User: What surface does this minibinder cover on its target, a DUF4142 domain-containing protein from Reichenbachiella?

Target: MKILLVIFATSMLISTPVRIDSKIVYKALSGDSMELVTTALAKLEKESESAEVRAYTGALLTKKASFVKGVADKVKAFKEGATMLEEEIEADGANIEFRFLRLAVQEKSPGILGYKDNMDEDKKMILENYSDLSASLRRQIANYAQSSEFMPSSELPK

Starting binder: MIEEVKKILEESKEPPSEVLEKAGHVIAKDVTERGSIKIEALELLKKYVEENADKIDPDDYKVLMEGINLGYKNNKDIVDYFILLFPPQ

Predicted structure:
């Protein structure tokens, strides 16, 4: 009966706002469509504030930064998105999805921005916890790994 | 690609921010396909940015020159920086 009590507690925590369809977020992050990024951000804006909403928003803002006008403002916008993501990871360092978002952002980020320092640690955490992740998150990581040089499909646990 | 970049930088009457955006977009397309930036493209950008420094926002100038200097030191890192600054359309 202790397992049933844990399920009840988890269900009570899940009584919060309707969850975002993360597929839209990951499709926007993986592609080159600013329309998809804009659409995903607009959907997140309609959601109640949560760690997940802020982490997805932060990652998408780093992608949106490239179409902000002015090269200095692009760099500033990238750093603002990265800071939002960093804040959520700092608050919940055990959250593997947030670490995956950071790895995906950092692998594609310019080295001159100084935002590549967490890739080894985040990869280690992802791989060590892979089998405990939801099927949905494992699918997104596997999709990412198909084109990743840093965390390729061959490194994912079977 | 080099000839198109030269044409944009030499013939355009627009403000430097617009000229650099157009030239940068052309270069970024080539960089995306090639995985590196041609040194001649860096030289063209450097010349233009330095010659027009008085017409370029100081913060933009700093970002542009940091990217150009990075390209001379390490072409690998310049690829992602160029895509951020001048995304392919």
């Amino acid at each position: 009966m202790k397992i049933l009590l844990v399920i009840f507690a988890t269900s009570m925590l899940i009584s919060t706002p309707v969850r975002i369809d993360s597929k839209i977020v990951y499709k926007a992050l993986s592609g080159d469509s600013m329309e998809l990024v804009t659409t995903a951000l607009a959907k997140l804006e309609k959601e109640s504030e949560s760690a997940e909403v802020r982490a997805y928003t932060g990652a998408l803002l780093t992608k949106k930064a490239s179409f902000v006008k002015g090269v200095a403002d692009k760099v500033k916008a990238f750093k603002e998105g990265a800071t939002m993501l960093e804040e959520e990871i700092e608050a919940d360092g055990a959250n593997i999805e947030f670490r995956f978002l950071r790895l995906a952002v950092q692998e594609k980020s310019p080295g001159i921005l100084g935002y590549k320092d967490n890739m080894d640690e985040d990869k280690k955490m992802i791989l060590e916890n892979y089998s405990d992740l939801s099927a949905s998150l494992r699918r997104q990581i596997a999709n990412y790994a198909q084109s990743s040089e840093f965390m390729p499909s061959s490194e994912l646990p079977k | 690609m080099i000839e198109e970049v030269k044409k944009i930088l030499e013939e355009s009457k627009e403000p430097p921010s617009e000229v650099l955006e157009k030239a940068g977009h052309v270069i970024a397309k080539d960089v995306t396909e090639r995985g590196s930036i041609k040194i001649e493209a860096l030289e063209l950008l450097k010349k233009y940015v330095e010659e027009n420094a008085d017409k370029i926002d100081p913060d933009d100038y700093k970002v542009l020159m940091e990217g150009i200097n990075l390209g001379y030191k390490n072409n690998k890192d310049i690829v992602d920086y160029f895509i951020l600054l001048f995304p392919p359309q």

Advisor: It covers a largely nonpolar patch formed by the target's A65, S66, V71, A72, K74, V75, P110 and I112, mainly using its fourth and fifth helices. All structures and effects on binding here are a model's estimates, not measurements. Each step changes the reference, the best binder so far.

User: The first step changes D to S at position 59, D to N at 80 and L to G at 85. What happens?

Advisor: Predicted affinity falls sharply, and the model cannot place the binder reliably. In the reference, D59 grazes target A72, D80 rests on target P110, and L85 meets target V71 while forming a backbone hydrogen bond to K74. Glycine removes a nonpolar side chain and may loosen the helix, but the three effects cannot be separated.

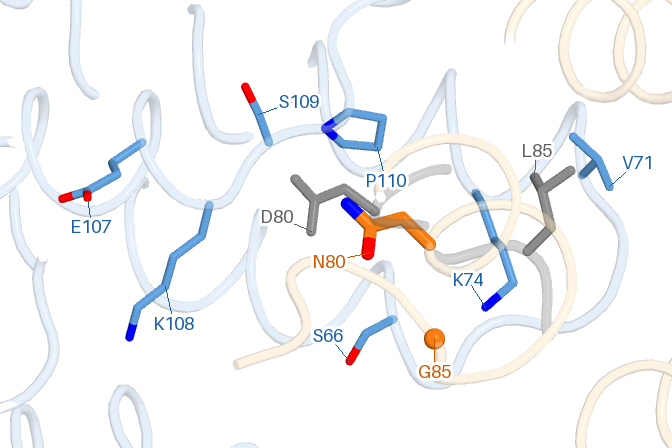
D to N at 80 and L to G at 85 near target V71, K74 and P110, with old side chains gray, new ones orange and target residues blue. Each close-up shows one of several predicted models, with close polar atoms joined by dashes; some don't hold up in repeat predictions, and the text doesn't count them.

User: What about L to A at position 64 with D to L at 80?

Advisor: The calculation strongly disfavors the pair, leaving no dependable binding mode. Alanine may be too short to replace L64 against target V71, while leucine removes the charge beside target P110. Either could be responsible.

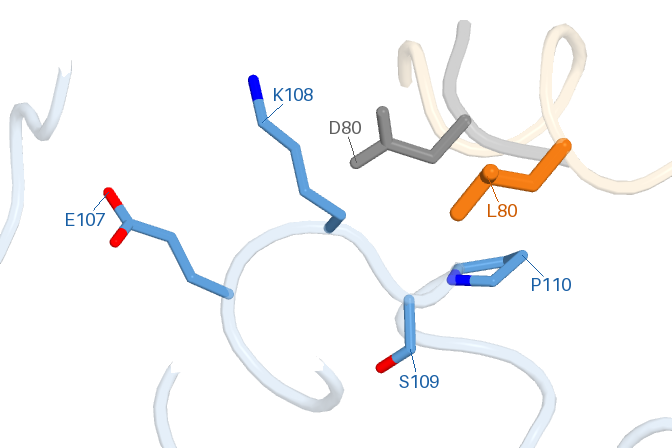
D to L at 80, overlaid on the reference pose, near target E107 to P110.

User: And Y to F at position 81 with L to H at 84?

Advisor: This is a much poorer predicted binder, with uncertain placement. Y81 lies against target P110 and I112, and L84 against target A65, S66 and P110. Phenylalanine keeps the ring but drops the hydroxyl, and histidine brings polarity to a mostly nonpolar spot, which plausibly costs more.

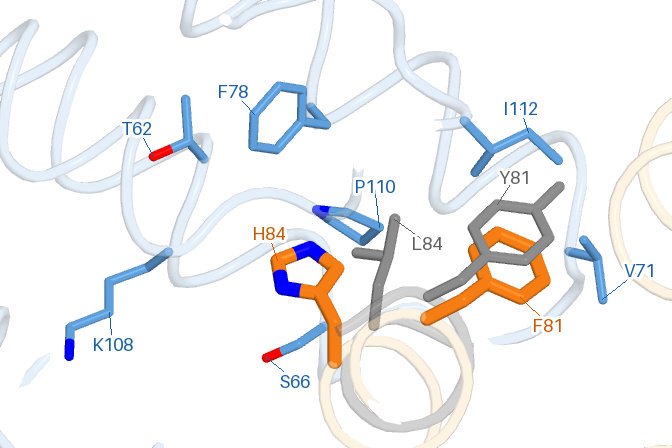
Y to F at 81 and L to H at 84 near target S66, F78, P110 and I112.

User: How does L to E at position 64 fare with D to G at 80?

Advisor: It is predicted to impair binding severely, and no convincing complex emerges. Glutamate puts a charge where leucine meets target V71, and glycine removes the side chain touching target P110. Both are plausible costs.

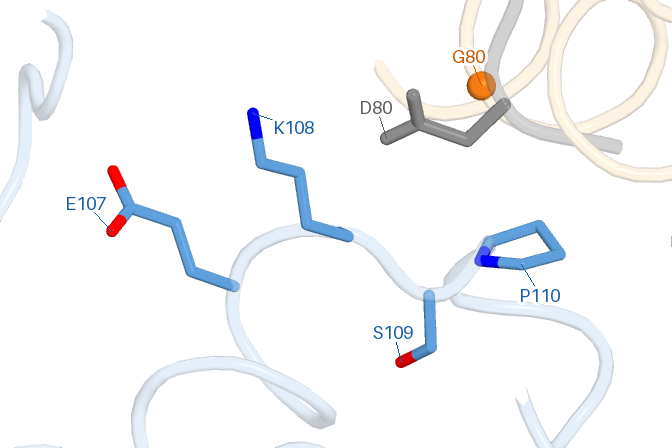
D to G at 80 near target E107 to P110.

User: Next comes L to M at position 70 with I to T at 83.

Advisor: Predicted affinity rises, and this becomes the reference. L70 has no consistent target contact, whereas M70 reaches target I112, perhaps helped by its flexibility. Position 83 only skims target S66 before and after. Binder D80 gains contact with target K108, L84 a backbone hydrogen bond to target S66, and L85 closer contact with target K74, while F86 leaves target V71.

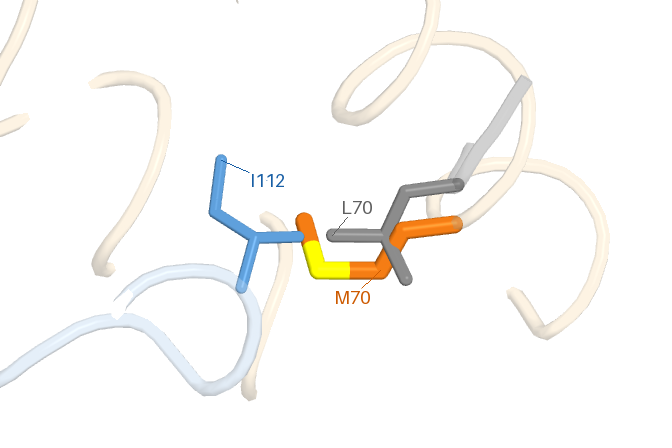
L to M at 70 beside target I112.

User: What follows from D to E at position 60, E to A at 66 and L to Y at 85?

Advisor: Predicted affinity drops steeply, with no trustworthy docking. D60 touches target V71 and hydrogen-bonds to the backbone of A72, a geometry that longer glutamate may miss. Alanine shortens binder E66, which leans on target I112, and tyrosine may crowd target V71 and K74. No single cause is isolated.

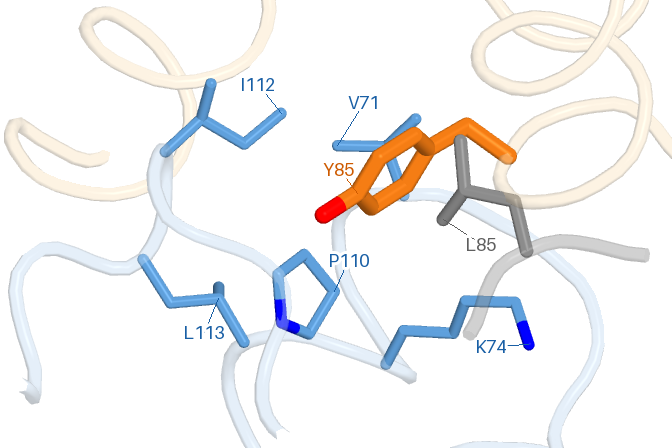
L to Y at 85 near target V71, K74 and I112.

User: Suppose the only change is M to L at position 70.

Advisor: That is strongly disfavored by the calculation. Leucine still touches target I112, and binder Y81 gains contact with target P110, but L84 loses its backbone bond to target S66 and L85 its close fit against target K74. In this sequence, methionine seems to help the neighboring helix sit well.

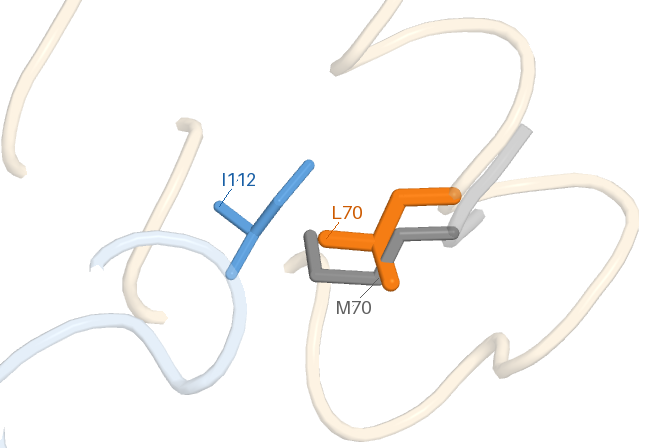
M to L at 70 beside target I112.

User: And D to T at position 60 alone?

Advisor: The result is a far poorer predicted binder, whose position is unresolved. This single change shows that D60 matters. Threonine is neutral and branched, and probably cannot reproduce the carboxylate's hydrogen bond to the backbone of target A72.

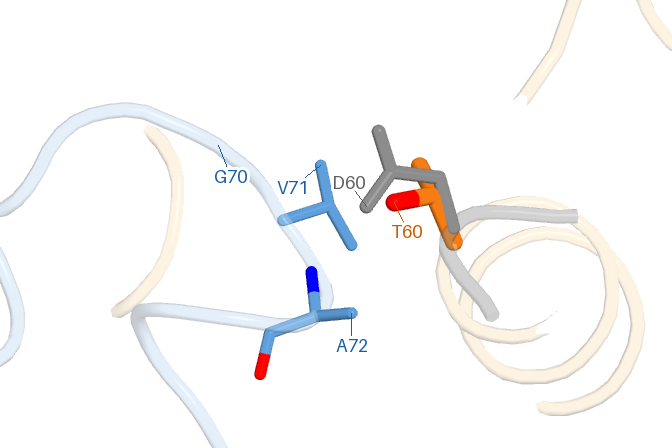
D to T at 60, overlaid on the reference pose, near target G70, V71 and A72.

User: What does L to Q at position 85 do?

Advisor: It is predicted to impair binding greatly, and the model settles on no reliable arrangement. Leucine nestles against target V71 and K74. Glutamine is similar in size but polar, so the site probably needs a greasy surface against the valine and the lysine's hydrocarbon stem.

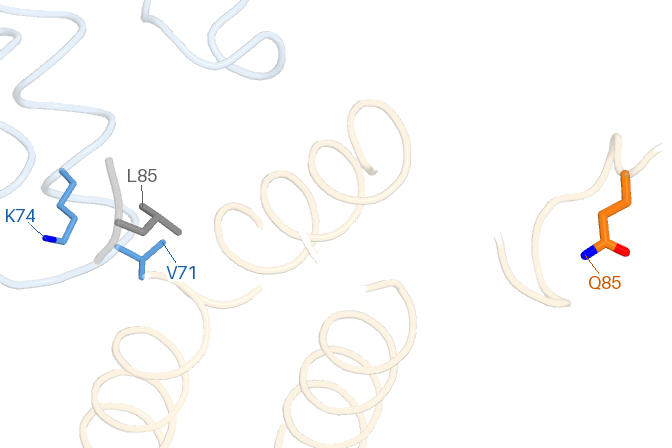
L to Q at 85, overlaid on the reference pose, near target V71 and K74.

User: Now take E to A at position 66, T to K at 83 and L to F at 84.

Advisor: The calculation favors this set, which becomes the reference. F84 keeps leucine's neighbors, target A65, S66 and P110, and also reaches K74, V75, F78 and L113, though the backbone bond to S66 goes. Binder A66 only brushes target I112, and K83 has no lasting contact. Binder D77 gains a hydrogen bond to the backbone of target I112 and Y81 meets target P110, while D80 and L85 ease away from target K108 and K74, respectively. The ring filling a nonpolar pocket is the likeliest explanation, although it is not tested alone.

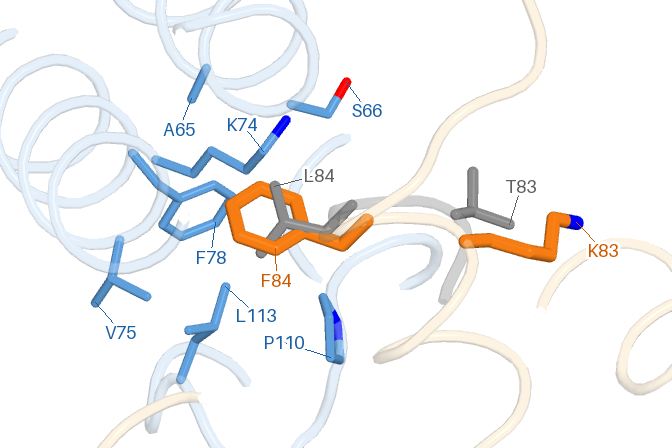
L to F at 84 and T to K at 83, with target A65, S66, K74, V75, F78, P110 and L113.

User: How about D to T at position 60 with L to V at 85?

Advisor: Predicted affinity falls a long way. T60 still touches target V71 but loses the bond to A72, supporting the earlier inference, and the shorter V85 only grazes target V71 and K74. Binder V63 also parts from target A72 and V75, and L64 from target V71, suggesting that this side of the interface loosens.

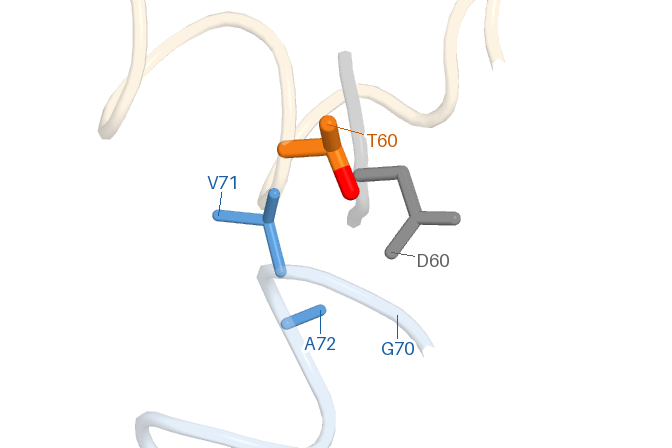
D to T at 60 near target G70, V71 and A72.

User: What of D to R at position 60, M to P at 70 and F to D at 84?

Advisor: These are heavily disfavored by the calculation, which finds no credible complex. Arginine reverses the charge by target A72, proline may break the helix facing target I112, and aspartate puts a charge in the pocket by target F78 and L113. Any one might suffice.

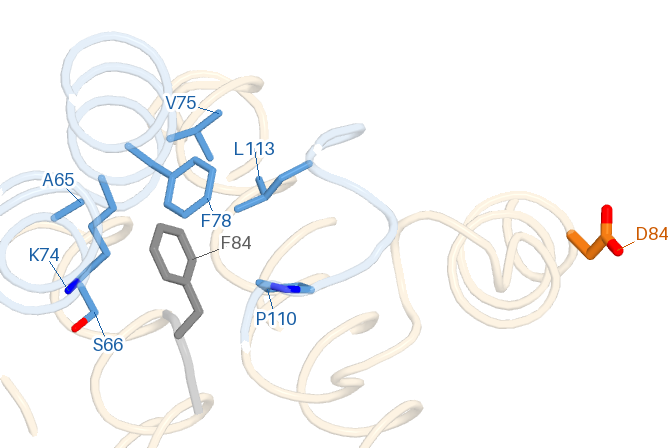
F to D at 84, overlaid on the reference pose, near target V75, F78, P110 and L113.

User: And D to I at position 60, V to A at 63 and M to W at 70?

Advisor: Binding is predicted to be much impaired, and the binder's placement is doubtful. Isoleucine's side chain cannot hydrogen-bond to target A72, alanine offers less than V63 to target V71, A72 and V75, and tryptophan may be too bulky beside target I112. Their shares are unknown.

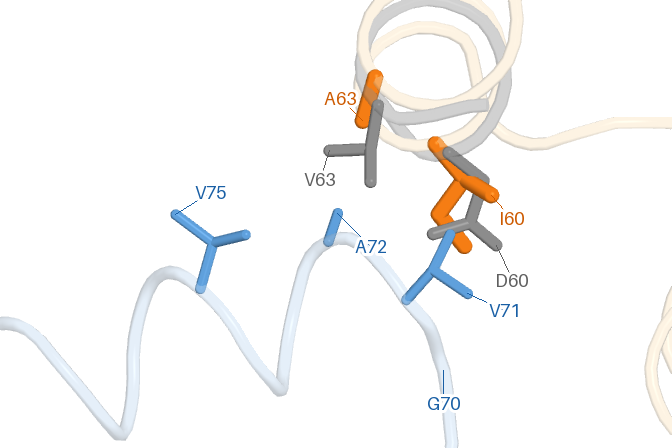
D to I at 60 and V to A at 63, overlaid on the reference pose, near target V71, A72 and V75.

User: What does M to L at position 70 do in the current reference?

Advisor: Here it is predicted to improve binding, and it is carried forward. Both side chains touch target I112, so the contacts do not explain the gain. The same change is strongly disfavored before positions 66, 83 and 84 change, so the preference appears to depend on those neighbors.

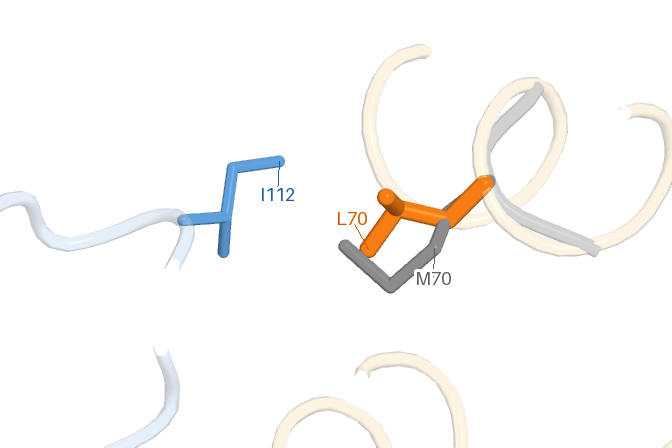
M to L at 70 beside target I112.

User: Consider D to W at position 60, F to V at 86 and P to L at 87.

Advisor: This gives a much poorer predicted binder, with no well-defined position. Tryptophan replaces the carboxylate bonded to target A72. In the binder's tail, valine shrinks F86, which lies on target V71, and leucine replaces the rigid P87 against target S66 and F67. Losing D60 could explain it without the tail changes.

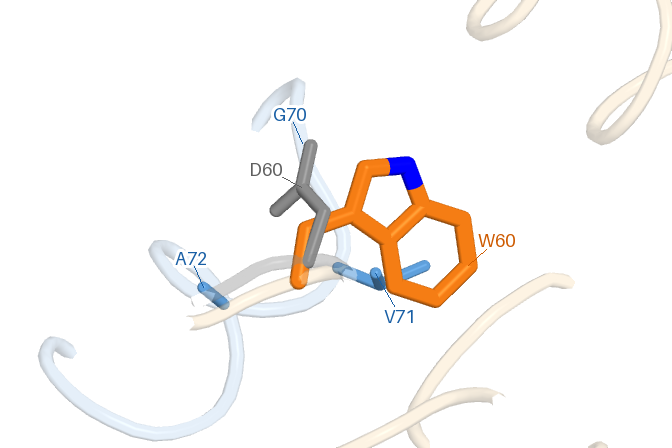
D to W at 60, overlaid on the reference pose, near target G70, V71 and A72.

User: What about E to I at position 21, D to N at 80 and L to M at 85?

Advisor: Predicted affinity falls, so the reference stays. Position 21 has no regular target contact either way. N80 keeps target P110, adds K108 and S109, and hydrogen-bonds to the backbones of E107 and S109. M85 keeps target V71, but the backbone bond to K74 now comes from binder F84. Binder V63 loses target A72, and D77 loses its contact with target G111 and its bond to I112. The new bonds may come at the expense of the fit elsewhere.

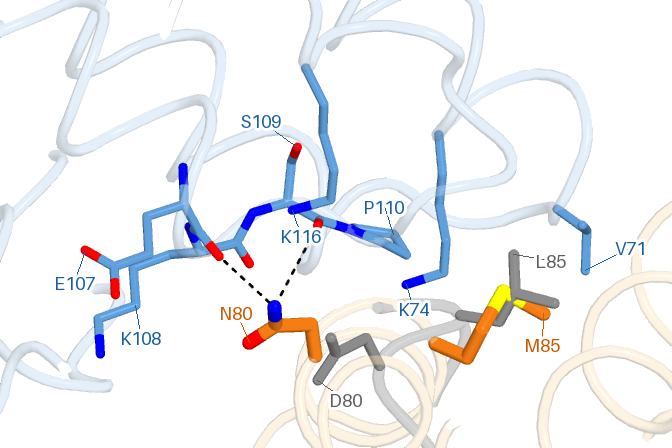
D to N at 80 and L to M at 85 near target V71, K74 and E107 to P110.

User: Which design is best overall, and what does this target want?

Advisor: The best is the reference after step 14, a far better predicted binder than the start, with a confidently modelled interface. Its net changes are E to A at position 66, I to K at 83 and L to F at 84.

Final binder: MIEEVKKILEESKEPPSEVLEKAGHVIAKDVTERGSIKIEALELLKKYVEENADKIDPDDYKVLMAGINLGYKNNKDIVDYFKFLFPPQ

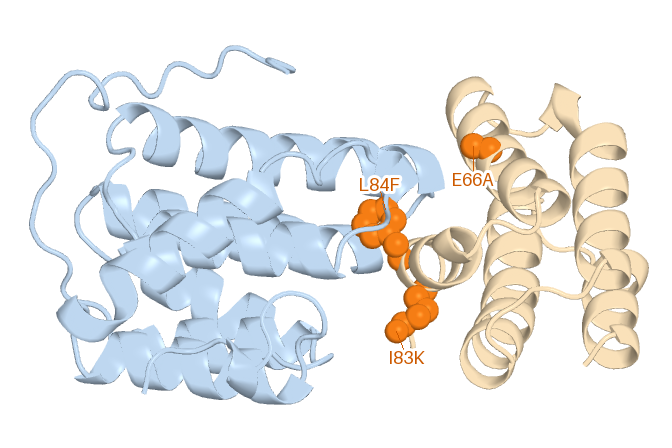
The final complex, with the target pale blue, the binder pale orange and side chains differing from the start as orange spheres.

The predictions favor a nonpolar core edged by hydrogen bonds to the target's backbone. Binder F84 suits the pocket lined by target V75, F78, P110 and L113. Binder V63, L64, L85 and F86 surround target V71, with P87 against target S66 and F67. Binder Y81 covers target P110 and I112, and leucine or methionine at 70 meets I112, the choice depending on nearby residues. At the edges, binder D60 bonds to target A72, D77 bonds to target G111 and I112, and D80 rests on target P110.

The calculations argue most directly against threonine at 60 and polar glutamine at 85. Every other replacement of D60 or L85 also appears in a disfavored design, as do polar residues at 84, smaller ones at 63 or 64, and all replacements of D80, though always alongside other changes.